# Fitting a minibinder to the helices of shikimate kinase

The surface this binder covers is mostly helical: an acidic stretch near the target's C-terminus, with nonpolar side chains among the charges, and the end of a neighbouring helix with its loop. The target is shikimate kinase from Cellvibrionaceae, and the 79-residue minibinder meets it with its second and third helices. Every structure and binding outcome here is a computer prediction, not a measurement.

Target sequence: MSECYKNSLILVGMPGAGKSTIGLLLAKHLAKDFVDTDLLIQLRAGKTLDDILREQGYLKLRALEEEVLLATDYPNHVIATGGSAVYSDKGMQHLKQFGPVVFLDVTQAELEQRIHNMETRGIAKHPSQSFSDLFLERRDLYMRYADVIIDGNHKTLDQLADEIIYWEAENYAAMDA

Starting binder: MADILALYRASPTKKEFFRAIFRLIEGLPEEAPSEREKRISRDYLYRIIRDMRQAPSREAFEREARAAYGDYRRALRAQ

Modelled complex:
């Protein structure tokens, strides 16, 4: 039985940053389980994120997200969070009990290039808020909670995974000392 | 492929051992002759990292590392 309480990794970042894709690869390499909190929101609601947003609004979506985050008990996981998870301080403080927060930092221009279905992706924002405004607002929040910032631009999935795992190994080895 | 057990025995701490393993991973694009061999070698080296993190003792790690090497060699030979 492991006494290591903080053996999970929490991924934060904008929609399109690659949190779920890189998170699965990290889980494989580190022999951890994987959870995507956006999928948990959808399971809880019985609807897609886009359906929740269109039918009930972005504040309801954030409220459901907070409930999901607070219900999480995921030791030894890679946890891919939704882009709006950082609006819940309670949720983020709860998640930080399981391990460090990794911010996948991707430029606005690169995110816009990656996201072809912006309108149906279920991004929890006010309908009149531009993606540019959202990016600036959220980047400050990601920075607030991050234990490490990983540049996600112009790298392969292997390069990103290697960087994150190297950082985690340095953090793990230091905690084990 | 470097001798992992020799690296382990030469490393004073887990941190130094992990750094040595990551140097090997970093070198794979230049040292491995094919994309297939790069993938197999990468999988092996990440298995070594997992084994080190999970092993309850030095003896358990060395046993797991020898098994990992055997599997690695078989994977290289498979078509």
């Amino acid at each position: 039985m492991s006494e290591c309480y903080k053996n999970s990794l929490i991924l934060v970042g904008m929609p399109g940053a690659g949190k779920s894709t890189i998170g699965l690869l990290l889980a494989k390499h580190l022999a951890k389980d994987f959870v995507d909190t956006d999928l948990l929101i959808q399971l809880r609601a019985g609807k897609t994120l886009d359906d929740i947003l269109r039918e009930q609004g972005y504040l309801k979506l954030r409220a459901l997200e907070e409930e999901v985050l607070l219900a999480t008990d995921y030791p030894n996981h890679v946890i891919a969070t939704g882009g709006s998870a950082v609006y819940s301080d309670k949720g983020m403080q709860h998640l930080k009990q399981f391990g460090p927060v990794v911010f996948l930092d991707v430029t606005q221009a690169e995110l816009e290039q990656r996201i072809h279905n912006m309108e149906t992706r279920g991004i929890a924002k006010h309908p009149s808020q531009s993606f540019s405004d959202l990016f600036l607002e959220r980047r400050d929040l990601y920075m607030r909670y991050a234990d490490v910032i990983i540049d996600g631009n112009h790298k392969t999935l292997d390069q990103l995974a290697d960087e994150i795992i190297y950082w985690e190994a340095e953090n793990y080895a230091a905690m084990d000392a | 492929m470097a001798d992992i057990l020799a690296l382990y025995r030469a490393s004073p701490t887990k941190k130094e051992f992990f750094r040595a393993i990551f140097r090997l991973i970093e070198g794979l694009p230049e040292e491995a002759p094919s994309e297939r061999e790069k993938r197999i070698s990468r999988d092996y080296l990440y298995r070594i990292i997992r084994d080190m993190r999970q092993a309850p003792s030095r003896e358990a790690f060395e046993r797991e590392a020898r098994a990992a090497y055997g599997d690695y060699r078989r994977a290289l030979r498979a078509q």

Each variant is built on and compared with the template, the best design so far.

## 1. Pro29→Arg/Ala60→Ser

What happens with Pro29→Arg in binder helix 2 and Ala60→Ser in helix 4? The pair is predicted to boost binding greatly. Proline makes no lasting contact, whereas arginine lies against target Gln159 and forms a salt bridge with Asp162. Position 60 stays off the interface. The new charge pair is the likelier cause, though neither swap is tested alone. Both enter the template.

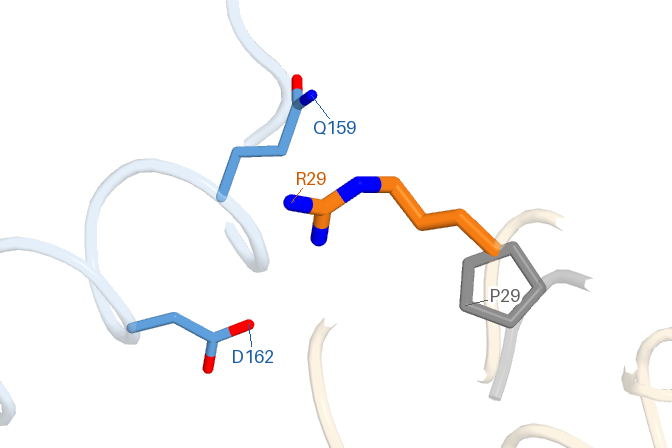
Pro29→Arg beside target Gln159 and Asp162, with the old side chain gray, the new one orange and target residues blue. Here and below, any dashes link polar atoms that lie close in one sampled model; some don't hold up in repeat predictions, and the text doesn't count them.

## 2. Arg19→Met/Tyr46→Trp

How does the binder fare with Arg19→Met in helix 2 and Tyr46→Trp in helix 3? Together they are predicted to diminish binding sharply. Arg19 rests against target Tyr166 and pairs with Glu170, while Tyr46 touches target His29 and Ile165 and hydrogen-bonds to Asp162. The variant cannot be placed reliably, so its contacts are unknown. Losing the charge, or trading the hydroxyl for a bulkier ring, could each be responsible.

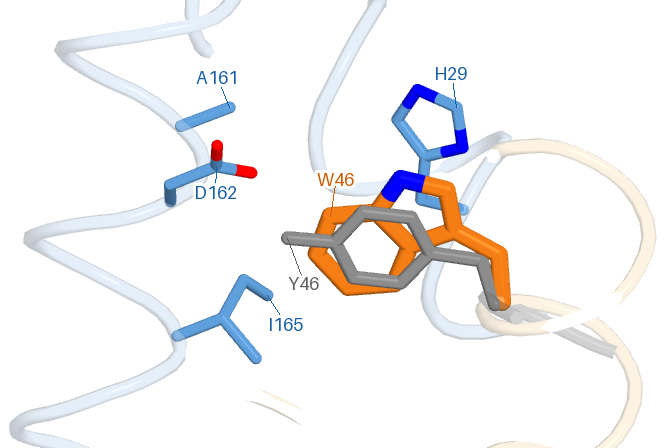
Tyr46→Trp with target His29, Ala161, Asp162 and Ile165.

## 3. Phe18→Gln/Arg29→Lys

What about Phe18→Gln/Arg29→Lys, both in helix 2? Predicted binding falls steeply. Phe18 covers target Ala169, which glutamine only grazes. Lysine keeps the charge at 29 but loses the bridge to target Asp162 and hardly reaches Gln159. Binder Arg19 also sits less closely against Glu170, and a new bridge from binder Asp43 to target Lys28 apparently cannot compensate. Either swap may carry the cost.

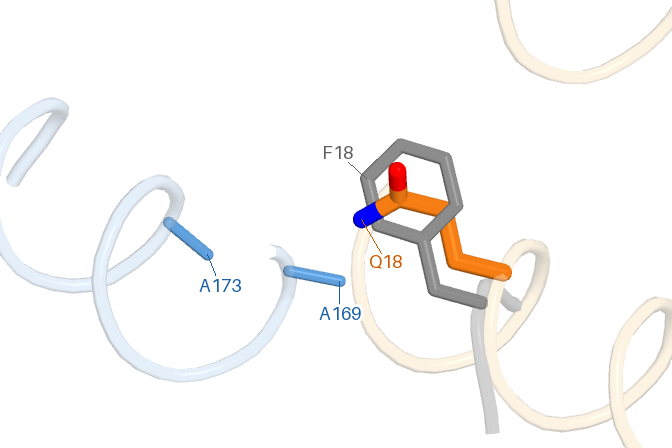
Phe18→Gln near target Ala169 and Ala173.

## 4. Asp51→Leu

What does Asp51→Leu do in helix 3? It is predicted to boost binding, although neither side chain holds a contact with the target. Elsewhere, binder Arg53 settles against target Leu30, and binder Arg29 loses its bridge to Asp162. These shifts do not clearly explain the gain. Leucine favors helices more than aspartate does and removes a negative charge, so the benefit may be indirect. Leu51 joins the template.

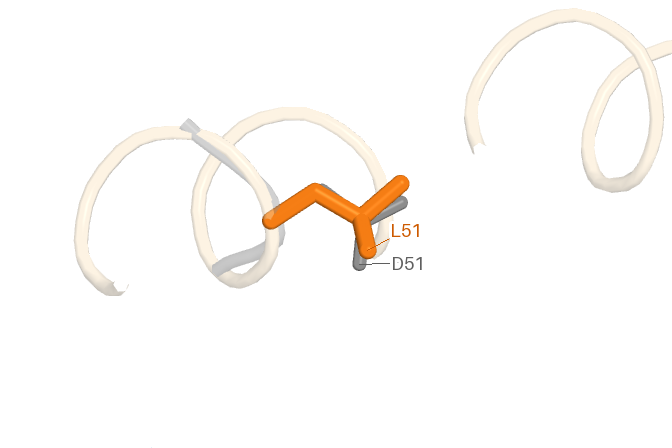
Asp51→Leu, with no target residue near enough to be drawn.

## 5. Arg50→Leu

And Arg50→Leu, next door in helix 3? This swap is predicted to diminish binding. Arginine hydrogen-bonds to the backbone of target His29 and lies along His29 and Ala31. Leucine keeps only Ala31, and binder Arg53 slips off target Leu30. The end of this target helix seems to suit a long hydrogen-bond donor.

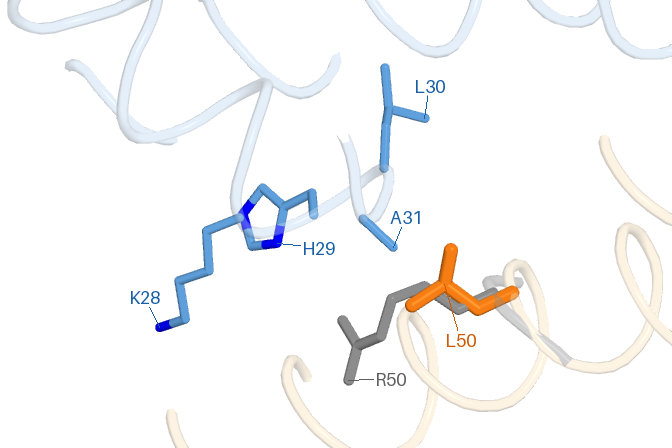
Arg50→Leu beside target Lys28, His29, Leu30 and Ala31.

## 6. Asp43→Glu

What comes of Asp43→Glu in helix 3? Predicted binding is essentially unchanged. Aspartate only brushes target Lys28 in the template, and the longer glutamate finds no regular partner. With so slight a contact at stake, there is probably little to lose. The template keeps Asp43.

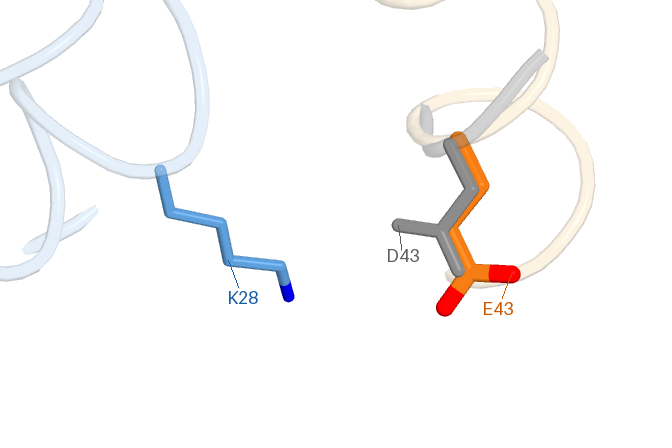
Asp43→Glu near target Lys28.

## 7. Lys15→Tyr

How does Lys15→Tyr play out in helix 2? The model predicts greatly diminished binding. Lysine lies against target Glu170 and hydrogen-bonds to its backbone. With tyrosine, no trustworthy arrangement of the complex emerges. A rigid, neutral ring may be a poor substitute for a flexible positive chain on this acidic patch.

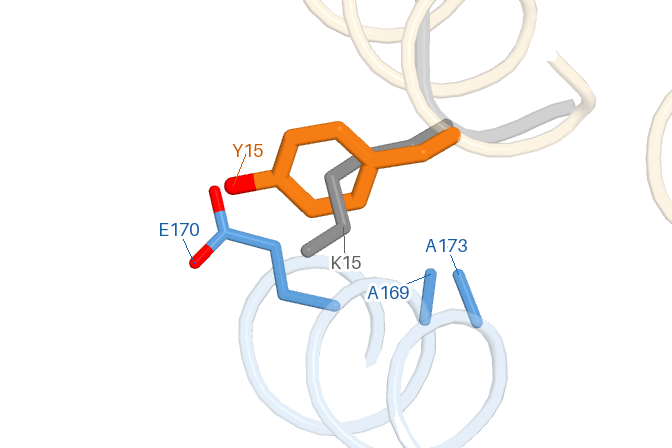
Lys15→Tyr with target Ala169, Glu170 and Ala173.

## 8. Lys15→Gln

What if the same position takes Lys15→Gln? This is also predicted to diminish binding, though less severely. Glutamine keeps lysine's contacts with target Glu170 and adds a hydrogen bond to its side chain, so the contacts alone do not account for the drop. Both replacements remove a positive charge, which suggests that attraction to the acidic surface matters here.

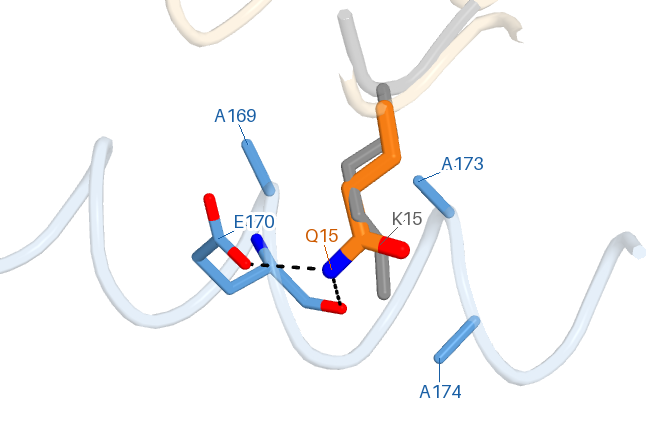
Lys15→Gln with target Ala169, Glu170, Ala173 and Ala174.

## 9. Ile25→Leu

Does Ile25→Leu in helix 2 make a difference? The swap is predicted to boost binding. Isoleucine scarcely meets target Asp162, while leucine sits against it, and binder Arg29 regains its bridge to that aspartate. The side chains are isomers, so moving the branch away from the backbone probably improves the fit. Leu25 is carried forward.

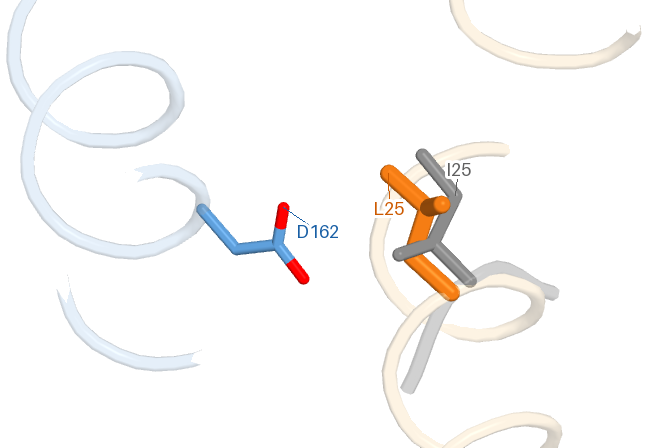
Ile25→Leu beside target Asp162.

## 10. Arg53→Ser

What follows from Arg53→Ser in helix 3? A large loss of binding is predicted. Arginine touches target Leu30 and forms a salt bridge with Glu168, but also sits near the like charge of Lys32. Serine makes none of these contacts. The bridge and packing appear to be worth much more than relief from that repulsion.

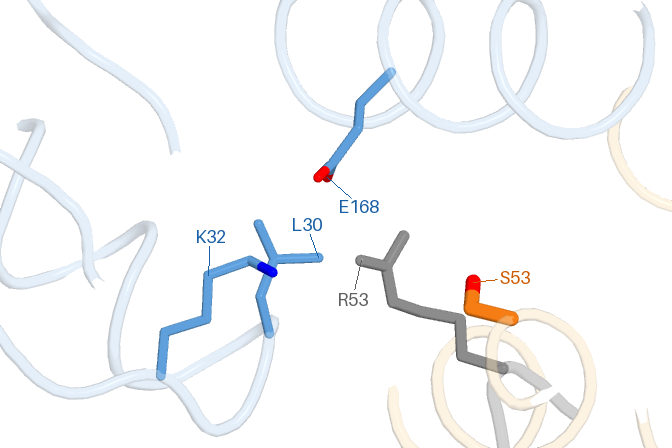
Arg53→Ser with target Leu30, Lys32 and Glu168.

## 11. Phe22→Met/Arg42→Gln

What is the effect of Phe22→Met in helix 2 with Arg42→Gln in helix 3? The combination is predicted to diminish binding. Methionine retains phenylalanine's contacts with target Asp162, Ile165 and Tyr166. Glutamine replaces arginine's salt bridges to target Asp158 and Asp162 with a hydrogen bond to Asp158. Binder Phe18 gains contact with target Ile165, Tyr166 and Met175, while binder Lys15, Leu25 and Tyr46 lose some packing. The missing charge is a suspect, but this pair cannot settle it.

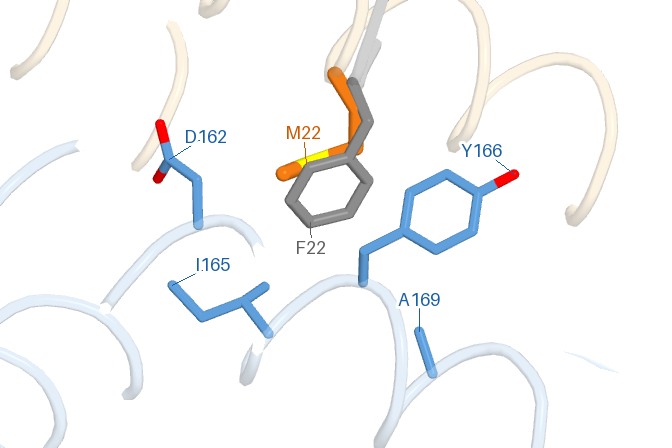
Phe22→Met with target Asp162, Ile165, Tyr166 and Ala169.

## 12. Arg50→Val

How does helix 3 respond to Arg50→Val? Binding is predicted to diminish sharply. Valine still touches target Leu30 and Ala31 but loses His29 and its backbone hydrogen bond. Binder Arg53 shifts from target Leu30 to Tyr172. As with leucine, the missing donor probably matters, and valine's weak helix preference may explain the steeper fall.

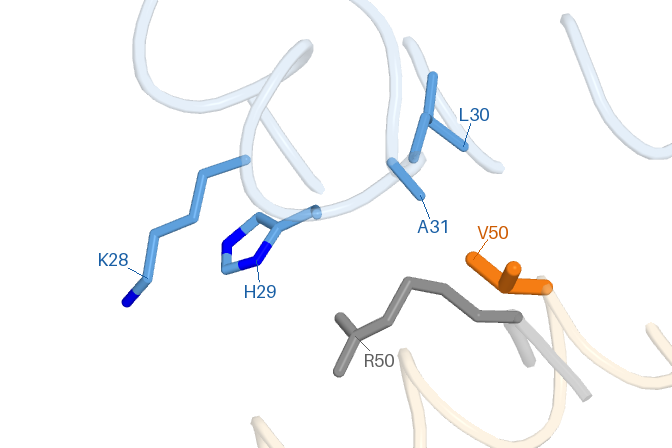
Arg50→Val beside target Lys28, His29, Leu30 and Ala31.

## 13. Phe22→Tyr/Arg42→Gln

What if Arg42→Gln comes with Phe22→Tyr? Predicted binding drops heavily, and the modelled complex is too uncertain to show contacts. Phe22 normally nestles among target Asp162, Ile165 and Tyr166. Since this variant fares worse than the methionine pairing, tyrosine's added hydroxyl may crowd that site, on top of the charge lost at 42.

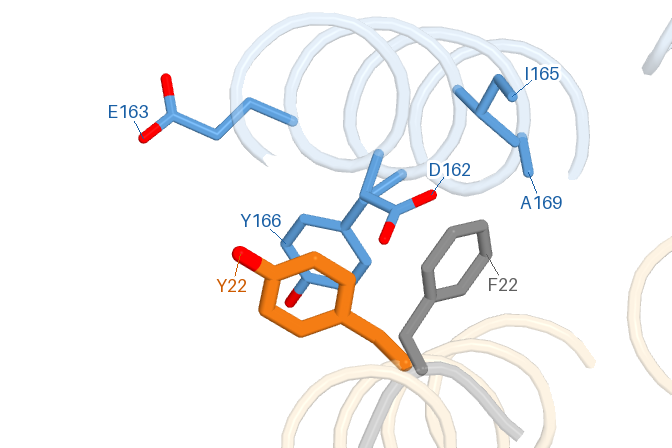
Phe22→Tyr with target Asp162, Glu163, Ile165, Tyr166 and Ala169.

## 14. Phe22→Leu

Where does Phe22→Leu alone lead? It is predicted to diminish binding greatly. Leucine keeps target Tyr166 but loses Asp162 and Ile165, and binder Arg19 comes away from Tyr166. Being nonpolar seems insufficient, as this short, branched chain probably cannot span the site.

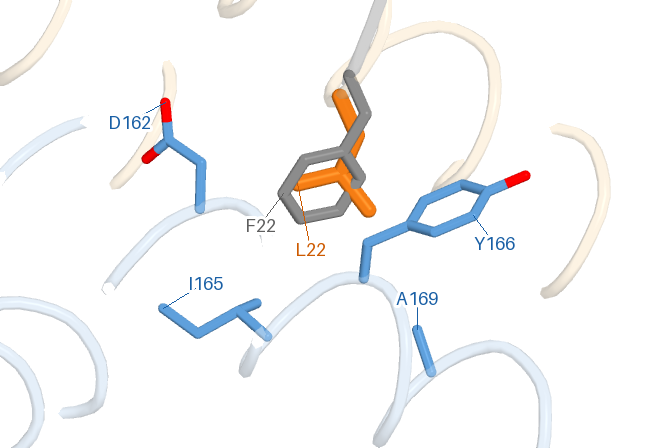
Phe22→Leu with target Asp162, Ile165, Tyr166 and Ala169.

## 15. Phe22→Met

And Phe22→Met by itself? Predicted binding stays about level. Methionine reaches target Asp162 and Tyr166 but not Ile165. Binder Phe18 picks up Ile165 and Tyr166, and binder Asp43 pairs with target Lys28, perhaps offsetting packing lost by binder Arg19 and Leu25. This tolerance points to Arg42→Gln as the main cost in variant 11. The template keeps Phe22.

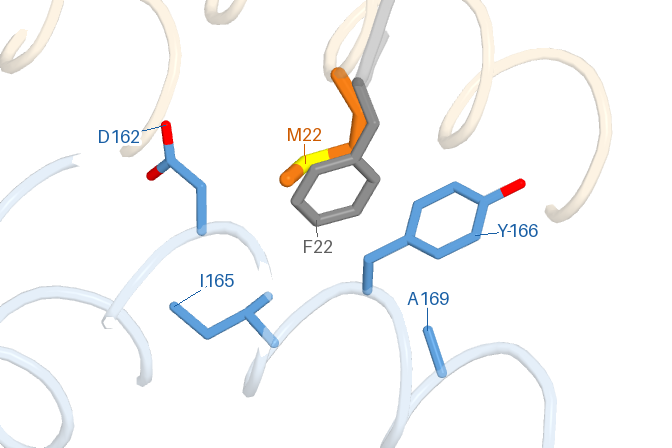
Phe22→Met alone, with target Asp162, Ile165, Tyr166 and Ala169.

## The resulting design

The best design is variant 9, carrying Ile25→Leu/Pro29→Arg/Asp51→Leu/Ala60→Ser. It is predicted to bind far better than the starting binder, with a confidently modelled interface.

Final binder: MADILALYRASPTKKEFFRAIFRLLEGLREEAPSEREKRISRDYLYRIIRLMRQAPSRESFEREARAAYGDYRRALRAQ

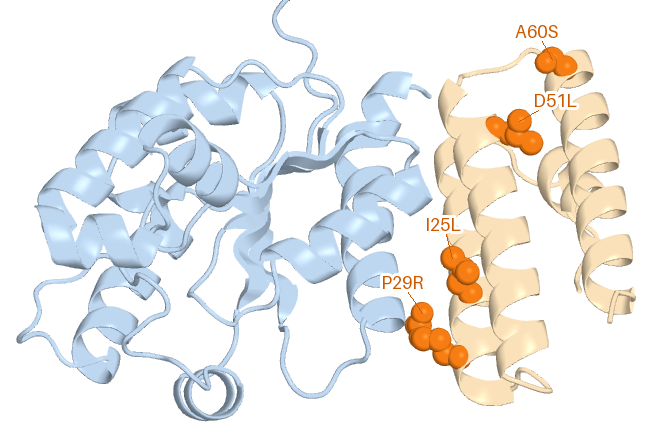
The final complex, with the target pale blue, the binder pale orange and side chains that differ from the start as orange spheres.

## What this target wants

The predictions favor long, positive side chains facing the target's acids: binder Lys15 at Glu170, Arg42 at Asp158 and Asp162, and Arg53 at Glu168. They also favor binder Arg50 as a donor to the backbone of target His29. Binder Arg19 and Arg29 add salt bridges, while Phe18 and Tyr46 cover target Ala169 and Ile165 respectively, although these residues are changed only in pairs.

Among the charges, the predictions favor a close nonpolar fit: phenylalanine or methionine at binder position 22, and leucine at 25. Leucine at 51 seems to help indirectly. They argue against neutral replacements at binder positions 15, 42, 50 and 53, and against leucine, and probably tyrosine, at 22.